# An antibody Fv against a DUF3194 domain-containing protein

Let's begin with the surface this antibody covered: an acidic helix, a neighbouring strand and the adjoining loops of a DUF3194 domain-containing protein from Candidatus Bathyarchaeota archaeon.

The target: MTERRTSLSALTYEELERICDIAEEAARKYIVSKVPKEGISDLTISVSLESSESLNINVDVEVRLSPIYGNVNVKELVRGSVKAAFKAVEKHLSSIRRMSHEQCGVHTKN

The starting Fv: VH: EVQLVESGGGLVQPGGSLRLSCAASGYTLRNYPIHWVRQAPGKGLEWIGGIGTNFPIKIFSPKFKGRFTISADTSKNTAYLQMNSLRAEDTAVYYCARLRKSIGFDYWGQGTLVTVSS VL: DIQMTQSPSSLSASVGDRVTITCRASSSVDSLKVHWYQQKPGKAPKLLIYSDSTLQSGVPSRFSGSRSGTDFTLTISSLQPEDFATYYCQQLYTGATFGQGTKVEIK

The two are predicted to dock like this:
Amino acid sequence: MTERRTSLSALTYEELERICDIAEEAARKYIVSKVPKEGISDLTISVSLESSESLNINVDVEVRLSPIYGNVNVKELVRGSVKAAFKAVEKHLSSIRRMSHEQCGVHTKN
Amino acid sequence: EVQLVESGGGLVQPGGSLRLSCAASGYTLRNYPIHWVRQAPGKGLEWIGGIGTNFPIKIFSPKFKGRFTISADTSKNTAYLQMNSLRAEDTAVYYCARLRKSIGFDYWGQGTLVTVSS
Amino acid sequence: DIQMTQSPSSLSASVGDRVTITCRASSSVDSLKVHWYQQKPGKAPKLLIYSDSTLQSGVPSRFSGSRSGTDFTLTISSLQPEDFATYYCQQLYTGATFGQGTKVEIK
Repeated sequence: MTERRTSLSALTYEELERICDIAEEAARKYIVSKVPKEGISDLTISVSLESSESLNINVDVEVRLSPIYGNVNVKELVRGSVKAAFKAVEKHLSSIRRMSHEQCGVHTKN
Repeated sequence: EVQLVESGGGLVQPGGSLRLSCAASGYTLRNYPIHWVRQAPGKGLEWIGGIGTNFPIKIFSPKFKGRFTISADTSKNTAYLQMNSLRAEDTAVYYCARLRKSIGFDYWGQGTLVTVSS
Repeated sequence: DIQMTQSPSSLSASVGDRVTITCRASSSVDSLKVHWYQQKPGKAPKLLIYSDSTLQSGVPSRFSGSRSGTDFTLTISSLQPEDFATYYCQQLYTGATFGQGTKVEIK
């Protein structure tokens, strides 16, 4: 917890929904990059977000593969997809903070 | 006809817990966030937090984080406020309200009274 | 968080008077908008004005809202007996913050 302005607390509902969309898309993209759609029996990506003084994001991925892909490590596939989701969110948040910093610098002017 | 109805208020002892419900009708809860606002006797309006349900997105006033939680069940078109470790100062009328972007809280429930006393 | 400081805390006025209530935001963000609510005793708040100056449907034209910098104003041009109520301003730019309220009493 660093800034009084708390750039995360300035996010609107629409911006928070976009963060959730980014996480879901990144997790899905990771999975389909490792296993073709035909090999995926079920895929559920659940994203939730809580915002107060800090931003807390939960990403849960459940995947079932067809028997032909029985050698694929499902645990590692899920872990990788979750990691991809958080990496994409972190990149997006860094972009927002960079933009907010530039705007604050102008307003705080010398 | 958009309507919000709170229920679940009552008398509870300090340290107790209570769950309030906000039943929405006339629209789908999925389309608009629901917020909780309370008003202690003779006092002003105090925002607690809100929930949007496209993804579960919760926003809380820092004052209430940890003791209060907000949830929703879209199949029942209902939002919930779970209040724990209640204190006398939590005595208030609790309202739920629908947030509509650019307009604010355009519909409110009638409120439900929570009294915390020994 | 953005604080809303509302004044006065109460006022008394006669039917026909012009009444002015002010909220000041702690931050000068241009995109911040203020909403105004009326609350009568024993009732839930009712939205009057949104986005600084737009009247909610069914609200009489004697109510108006305006903004100057970080100062937001609710005006009742000719007070009526049914306007006896408490009025709140609210910002929704970050979270939601209400002003402390202004109780309007009819003399």

Every structure and every shift in binding here came from computation, not experiment. Binder residues are marked HC (heavy chain) or LC (light chain), and unmarked residues are the target's. Numbering is sequential along each chain.

## Round 1: HC F55Y + LC T94G

At the start, HC Phe55 in CDR-H2 lay against Cys20 and Asp21, and LC Thr94 in CDR-L3 against Ala10. The predicted direction for binding: upward. This became the running best.

HC Tyr55 added Val47 and a hydrogen bond to Asp21, while LC Gly94 bonded backbone to backbone with Ser9 and Leu11. The new hydroxyl, glycine's flexibility or both may have helped.

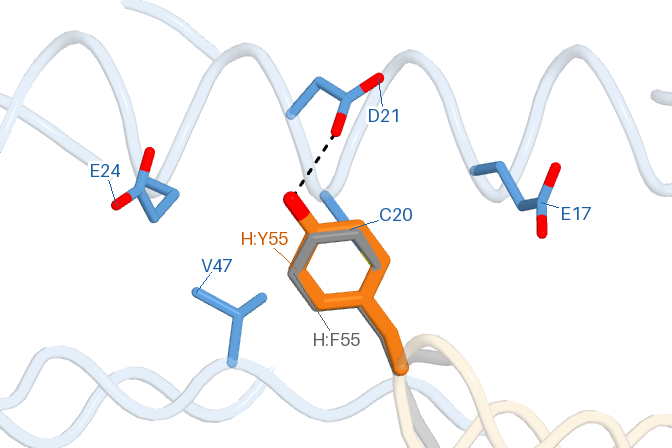
HC F55Y near Cys20, Asp21 and Val47, with the old side chain gray, the new one orange and target residues blue. In every panel, a dashed line is a polar contact in that particular model; the text goes by what most predictions agree on, which may be fewer bonds.

## Round 2: LC D30R + LC G94E

LC Asp30 in CDR-L1 had no lasting contact; LC Gly94 held Ser9 and Leu11. So here's the deal: predicted binding was about the same, and the running best stayed.

LC Arg30 found no partner. LC Glu94 traded the backbone pairing for a hydrogen bond to Ser9 and contact with Ala10, and HC His35 bonded to Tyr13. Gains perhaps offset losses.

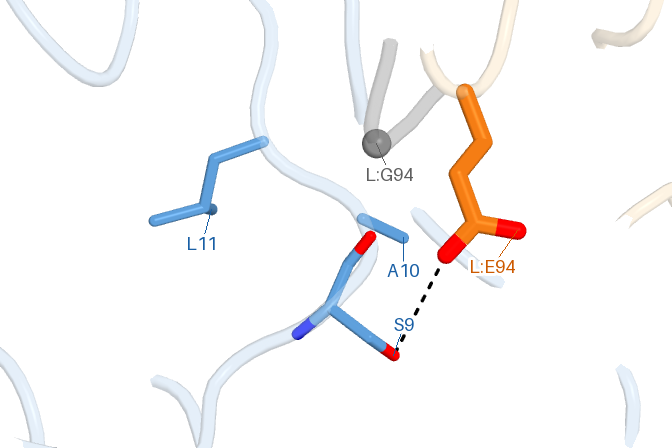
LC G94E beside Ser9, Ala10 and Leu11.

## Round 3: HC S102G + LC G94L

HC Ser102 in CDR-H3 hydrogen-bonded to Glu14, and LC Gly94 to the Ser9 loop. Under these mutations, the modelled interface became weaker.

HC Gly102 let go of Glu14, and LC Leu94 merely leaned on Ala10. The lost hydrogen bonds were a plausible cause.

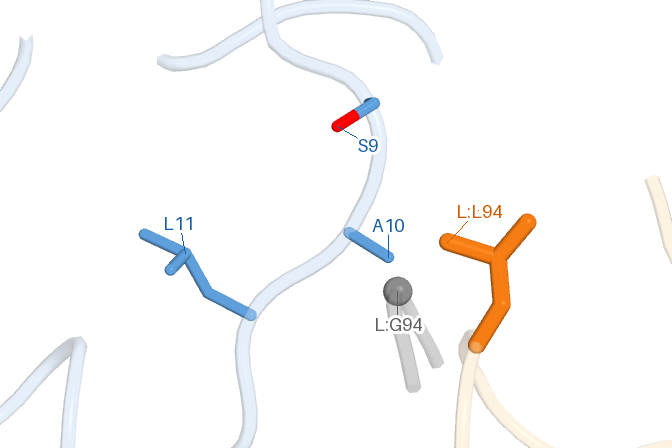
LC G94L beside Ser9, Ala10 and Leu11.

## Round 4: HC S102G + LC Y93M

The same Glu14 partner was replaced, now along with LC Tyr93, which bonded to Ala10's backbone and touched Thr12. Predicted movement in binding: essentially none. Neither mutation was kept.

HC Gly102 grazed Glu14, and LC Met93 kept the packing without the bond. That hinted that LC Leu94 had been the previous round's main problem.

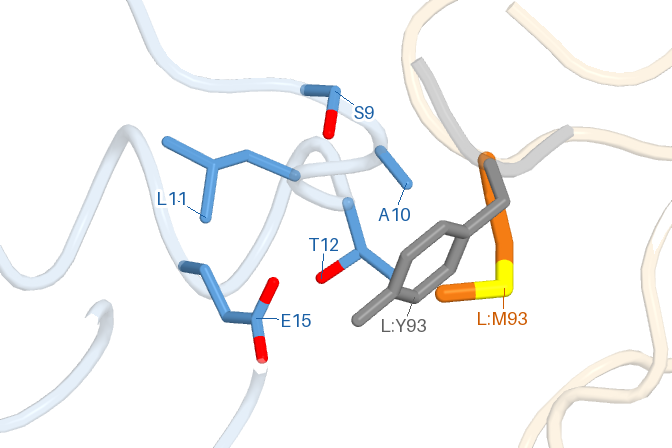
LC Y93M near Ala10 and Thr12.

## Round 5: HC P56I

HC Pro56 in CDR-H2 rested on Ser48 and paired with Leu49's backbone. This variant was predicted to bind better, and became the running best.

HC Ile56 made the same contacts, so those didn't explain the gain. Perhaps a beta-branched residue suited this strand-like stretch.

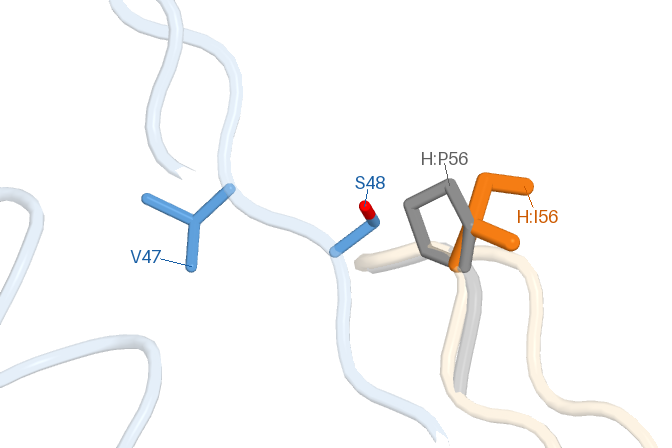
HC P56I beside Val47 and Ser48.

## Round 6: LC S27R + LC G94H

LC Ser27 in CDR-L1 had no regular partner, while LC Gly94 paired with Ser9 and Leu11. With both replaced, the computed interface weakened.

LC Arg27 stayed unengaged. LC His94 bonded to Ala10's backbone, apparently a poor exchange for glycine's pairing.

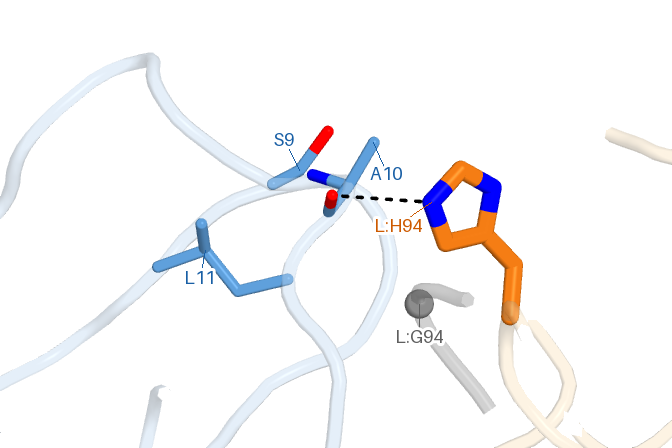
LC G94H beside Ser9, Ala10 and Leu11.

## Round 7: HC Y55W + LC Y93W

HC Tyr55 touched Cys20, Asp21 and Val47; LC Tyr93 lay along Ala10, Leu11 and Thr12. Two tryptophans, and the predicted direction for binding: downward.

HC Trp55 kept the Asp21 bond and reached Glu24, while LC Trp93 lost Leu11. Either ring may have been too bulky.

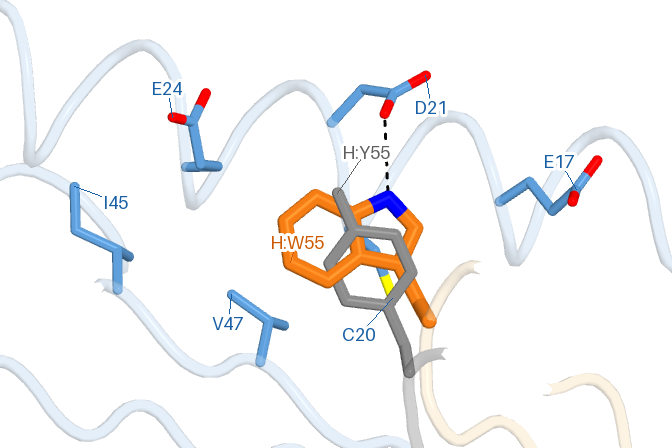
HC Y55W near Cys20, Asp21, Glu24 and Val47.

## Round 8: HC R100Y + LC Y93Q

HC Arg100 in CDR-H3 made no persistent contact, and LC Tyr93 covered Ala10 through Thr12. Here's how it went: better predicted binding, and a new running best.

LC Gln93 hydrogen-bonded to Ala10's backbone and paired its own backbone with Leu11 and Thr12. That may have outweighed losing the LC Gly94 bond to Leu11 and the HC Lys101 salt bridge to Glu17. HC Tyr100 found no partner, but could have helped indirectly.

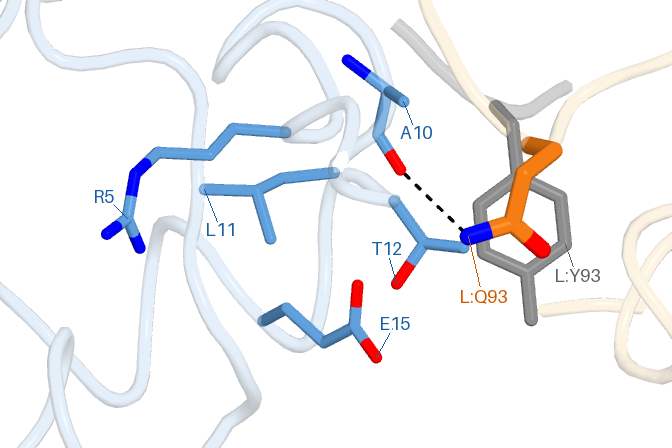
LC Y93Q near Ala10, Leu11 and Thr12.

## Round 9: HC P33W + HC Y55F

HC Pro33 in CDR-H1 sat against Tyr13, and HC Tyr55 bonded to Asp21. Under this pair, the predicted interface grew weaker.

HC Phe55, lacking the hydroxyl, lost that bond. HC Trp33 still met Tyr13, but HC Ile57 came off Tyr13 and HC Ile59 off Leu16. Either mutation could have hurt.

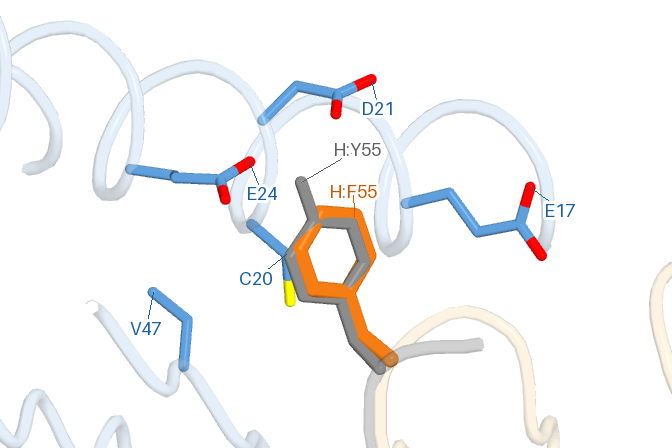
HC Y55F near Cys20, Asp21, Glu24 and Val47.

## Round 10: HC P33W

Next, that proline against Tyr13 was changed alone. The direction of computed binding: downward.

HC Trp33 touched Tyr13, and the same isoleucine contacts vanished. Tryptophan was enough to do harm, probably by crowding the hydrophobic packing.

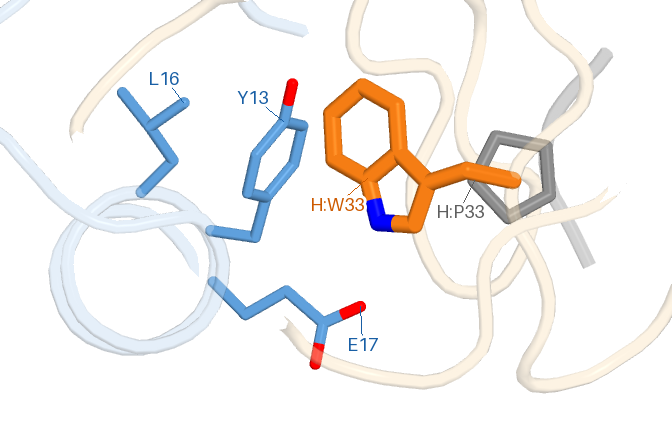
HC P33W near Tyr13, Leu16 and Glu17.

## Round 11: HC G52F + LC Q93Y

HC Gly52 in CDR-H2 just brushed Tyr13, while LC Gln93 held the backbone from Ala10 to Thr12. The story for this variant was poorer predicted binding.

HC Phe52 pressed against Tyr13, and LC Tyr93 touched the loop without hydrogen bonds. Crowding, the missing bonds or both might have been responsible.

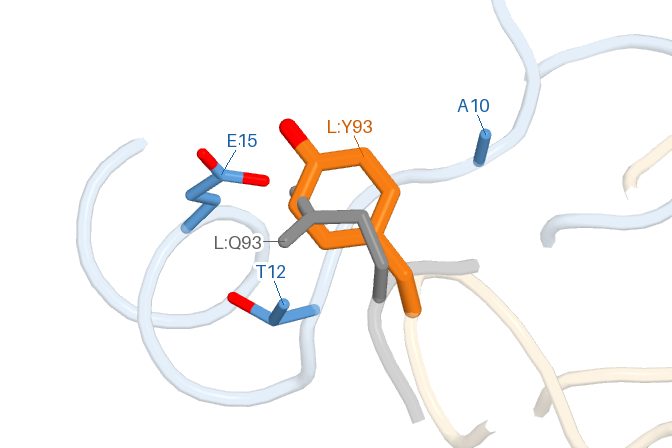
LC Q93Y near Ala10, Thr12 and Glu15.

## Round 12: LC L92E + LC G94E

In CDR-L3, LC Leu92 skimmed Thr12, and LC Gly94 by now only grazed Ser9 through Leu11. With two glutamates, the modelled interface lost strength.

LC Glu92 still skimmed Thr12, LC Glu94 met Ala10, and LC Gln93 lost its Thr12 bond. That loss, or more negative charge facing an acidic target, may have mattered.

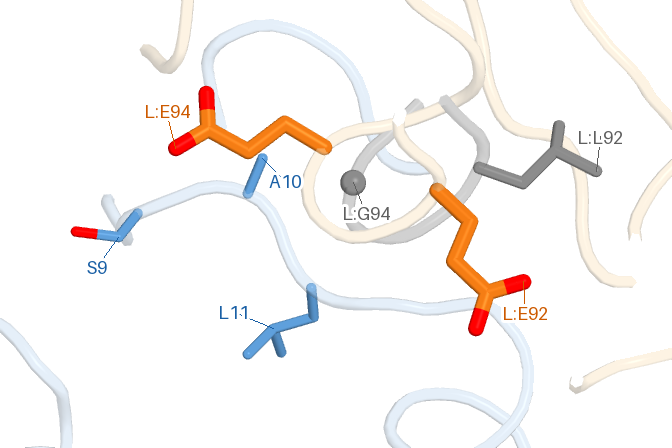
LC L92E + LC G94E with Ser9, Ala10 and Leu11.

## Round 13: LC Q93N

This mutation shortened LC Gln93, the partner of Ala10, Leu11 and Thr12. Net predicted shift in binding: about none. The running best kept glutamine.

LC Asn93 held only Ala10, but LC Gly94 regained its Leu11 bond, which may have compensated.

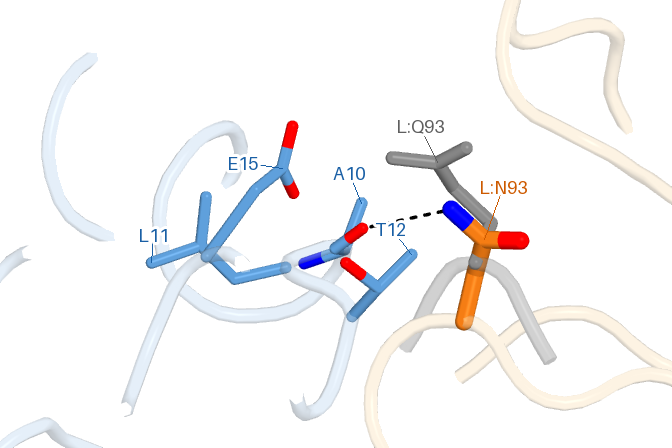
LC Q93N near Ala10, Leu11 and Thr12.

## Round 14: HC G52V + HC I56E

HC Gly52 hardly reached Tyr13, and HC Ile56 paired with Leu49. So here's the deal with this variant: it was predicted to bind far worse.

HC Val52 contacted Tyr13, HC Glu56 kept the pairing, and LC Gln93 lost its Thr12 bond. Crowding at Tyr13 and charge repulsion were both plausible, and this round couldn't separate them.

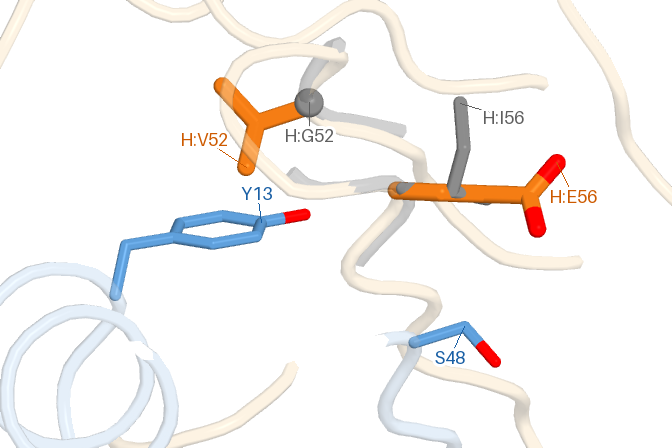
HC G52V + HC I56E with Tyr13 and Ser48.

## Round 15: LC G94Y

LC Gly94, lightly touching Ser9 through Leu11, was changed alone. Under tyrosine, the computed interface became weaker.

Yet LC Tyr94 packed against Ser9, Ala10 and Ser51, and hydrogen-bonded to Ser51 and Ser52's backbone. The contacts didn't explain the loss; perhaps the CDR-L3 loop settled more easily with glycine.

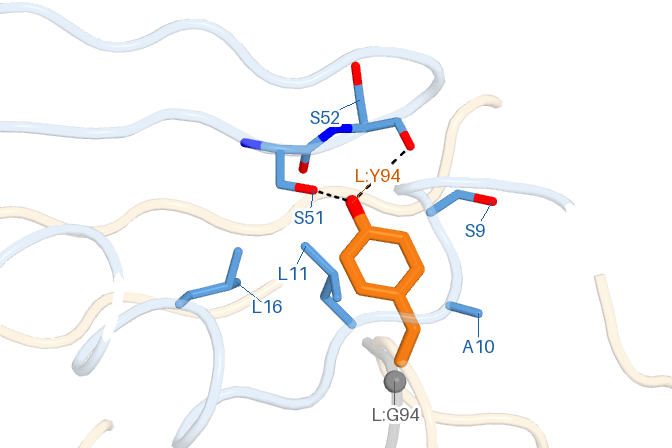
LC G94Y near Ser9, Ala10, Ser51 and Ser52.

## Round 16: HC S102K

HC Ser102 made only glancing contact with Glu14 at this stage. Lysine's predicted effect on binding: little or none, and it wasn't kept.

HC Lys102 formed no salt bridge, so its charge seemingly went unused. Elsewhere, HC Asn54 lost its bond to Glu17.

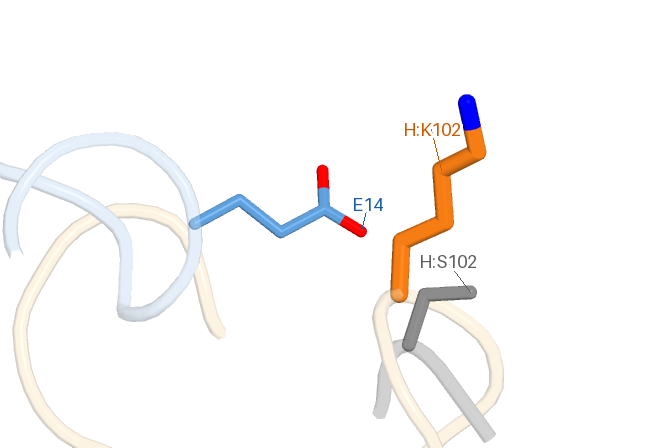
HC S102K beside Glu14.

## Round 17: HC I56L + HC K101Y

HC Ile56 paired with Leu49, and HC Lys101 in CDR-H3 brushed Glu14. This variant, by prediction, bound far worse.

HC Leu56 lost the pairing, HC Tyr101 scarcely met Glu14, and LC Gln93 lost its Ala10 and Thr12 bonds. Disturbed backbone pairing and the removal of a positive charge may both have contributed.

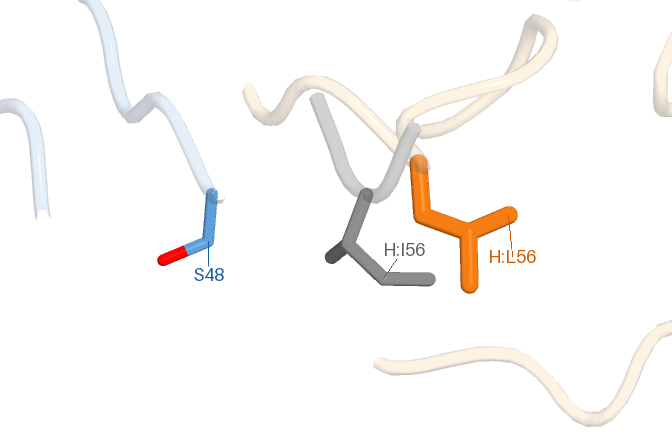
HC I56L beside Ser48.

## Round 18: HC Y55K

HC Tyr55 lay against Cys20 and Val47 and bonded to Asp21. Under lysine, the modelled interface weakened.

HC Lys55 formed salt bridges with Asp21 and Glu24 and touched Glu17 and Cys20, but left Val47. Charge pairing apparently couldn't replace the ring's packing.

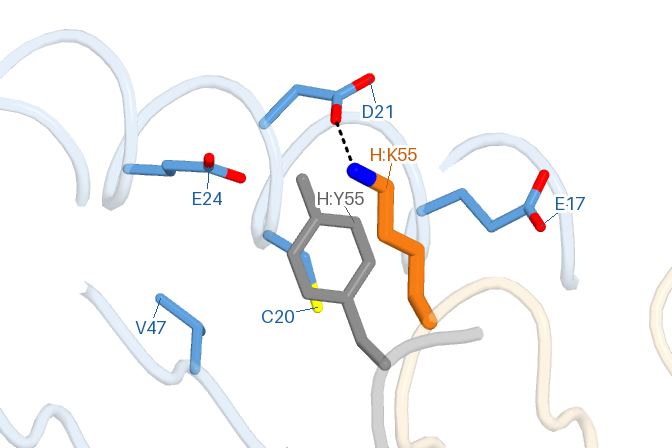
HC Y55K near Glu17, Cys20, Asp21, Glu24 and Val47.

## HC F55Y + HC P56I + HC R100Y + LC Y93Q + LC T94G

The overall best was the design from round 8, with far better predicted binding than the start and a confidently modelled interface.

Its sequence: VH: EVQLVESGGGLVQPGGSLRLSCAASGYTLRNYPIHWVRQAPGKGLEWIGGIGTNYIIKIFSPKFKGRFTISADTSKNTAYLQMNSLRAEDTAVYYCARLYKSIGFDYWGQGTLVTVSS VL: DIQMTQSPSSLSASVGDRVTITCRASSSVDSLKVHWYQQKPGKAPKLLIYSDSTLQSGVPSRFSGSRSGTDFTLTISSLQPEDFATYYCQQLQGGATFGQGTKVEIK

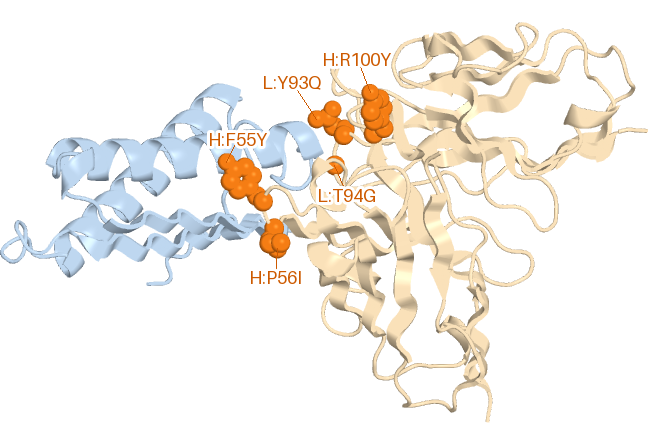
The whole final complex, with the target pale blue, the binder pale orange and side chains that differ from the start as orange spheres.

So what did this target want? The predictions favored backbone pairing, with HC Ile56, HC Lys58 and HC Phe60 along Leu49 and Ser51, and LC Gln93 along Ala10 to Thr12. Nearby, HC Pro33, HC Ile57, HC Ile59 and HC Leu99 gave Tyr13 and Leu16 hydrophobic cover.

For side chains, they favored isoleucine at HC 56 and tyrosine at HC 55, which combined ring packing with a hydrogen bond to Asp21. At LC 93, glutamine and asparagine served about equally. At LC 94, nothing tried beat glycine, although one glutamate-bearing variant matched it.

The predictions argued against tryptophan at HC 33, lysine at HC 55 and bulky residues at LC 94. More tentatively, since these came in pairs, they discouraged filling HC 52, adding net negative charge and replacing HC Lys101. Above all, they favored preserving backbone pairing and hydrophobic fit over simply adding contacts.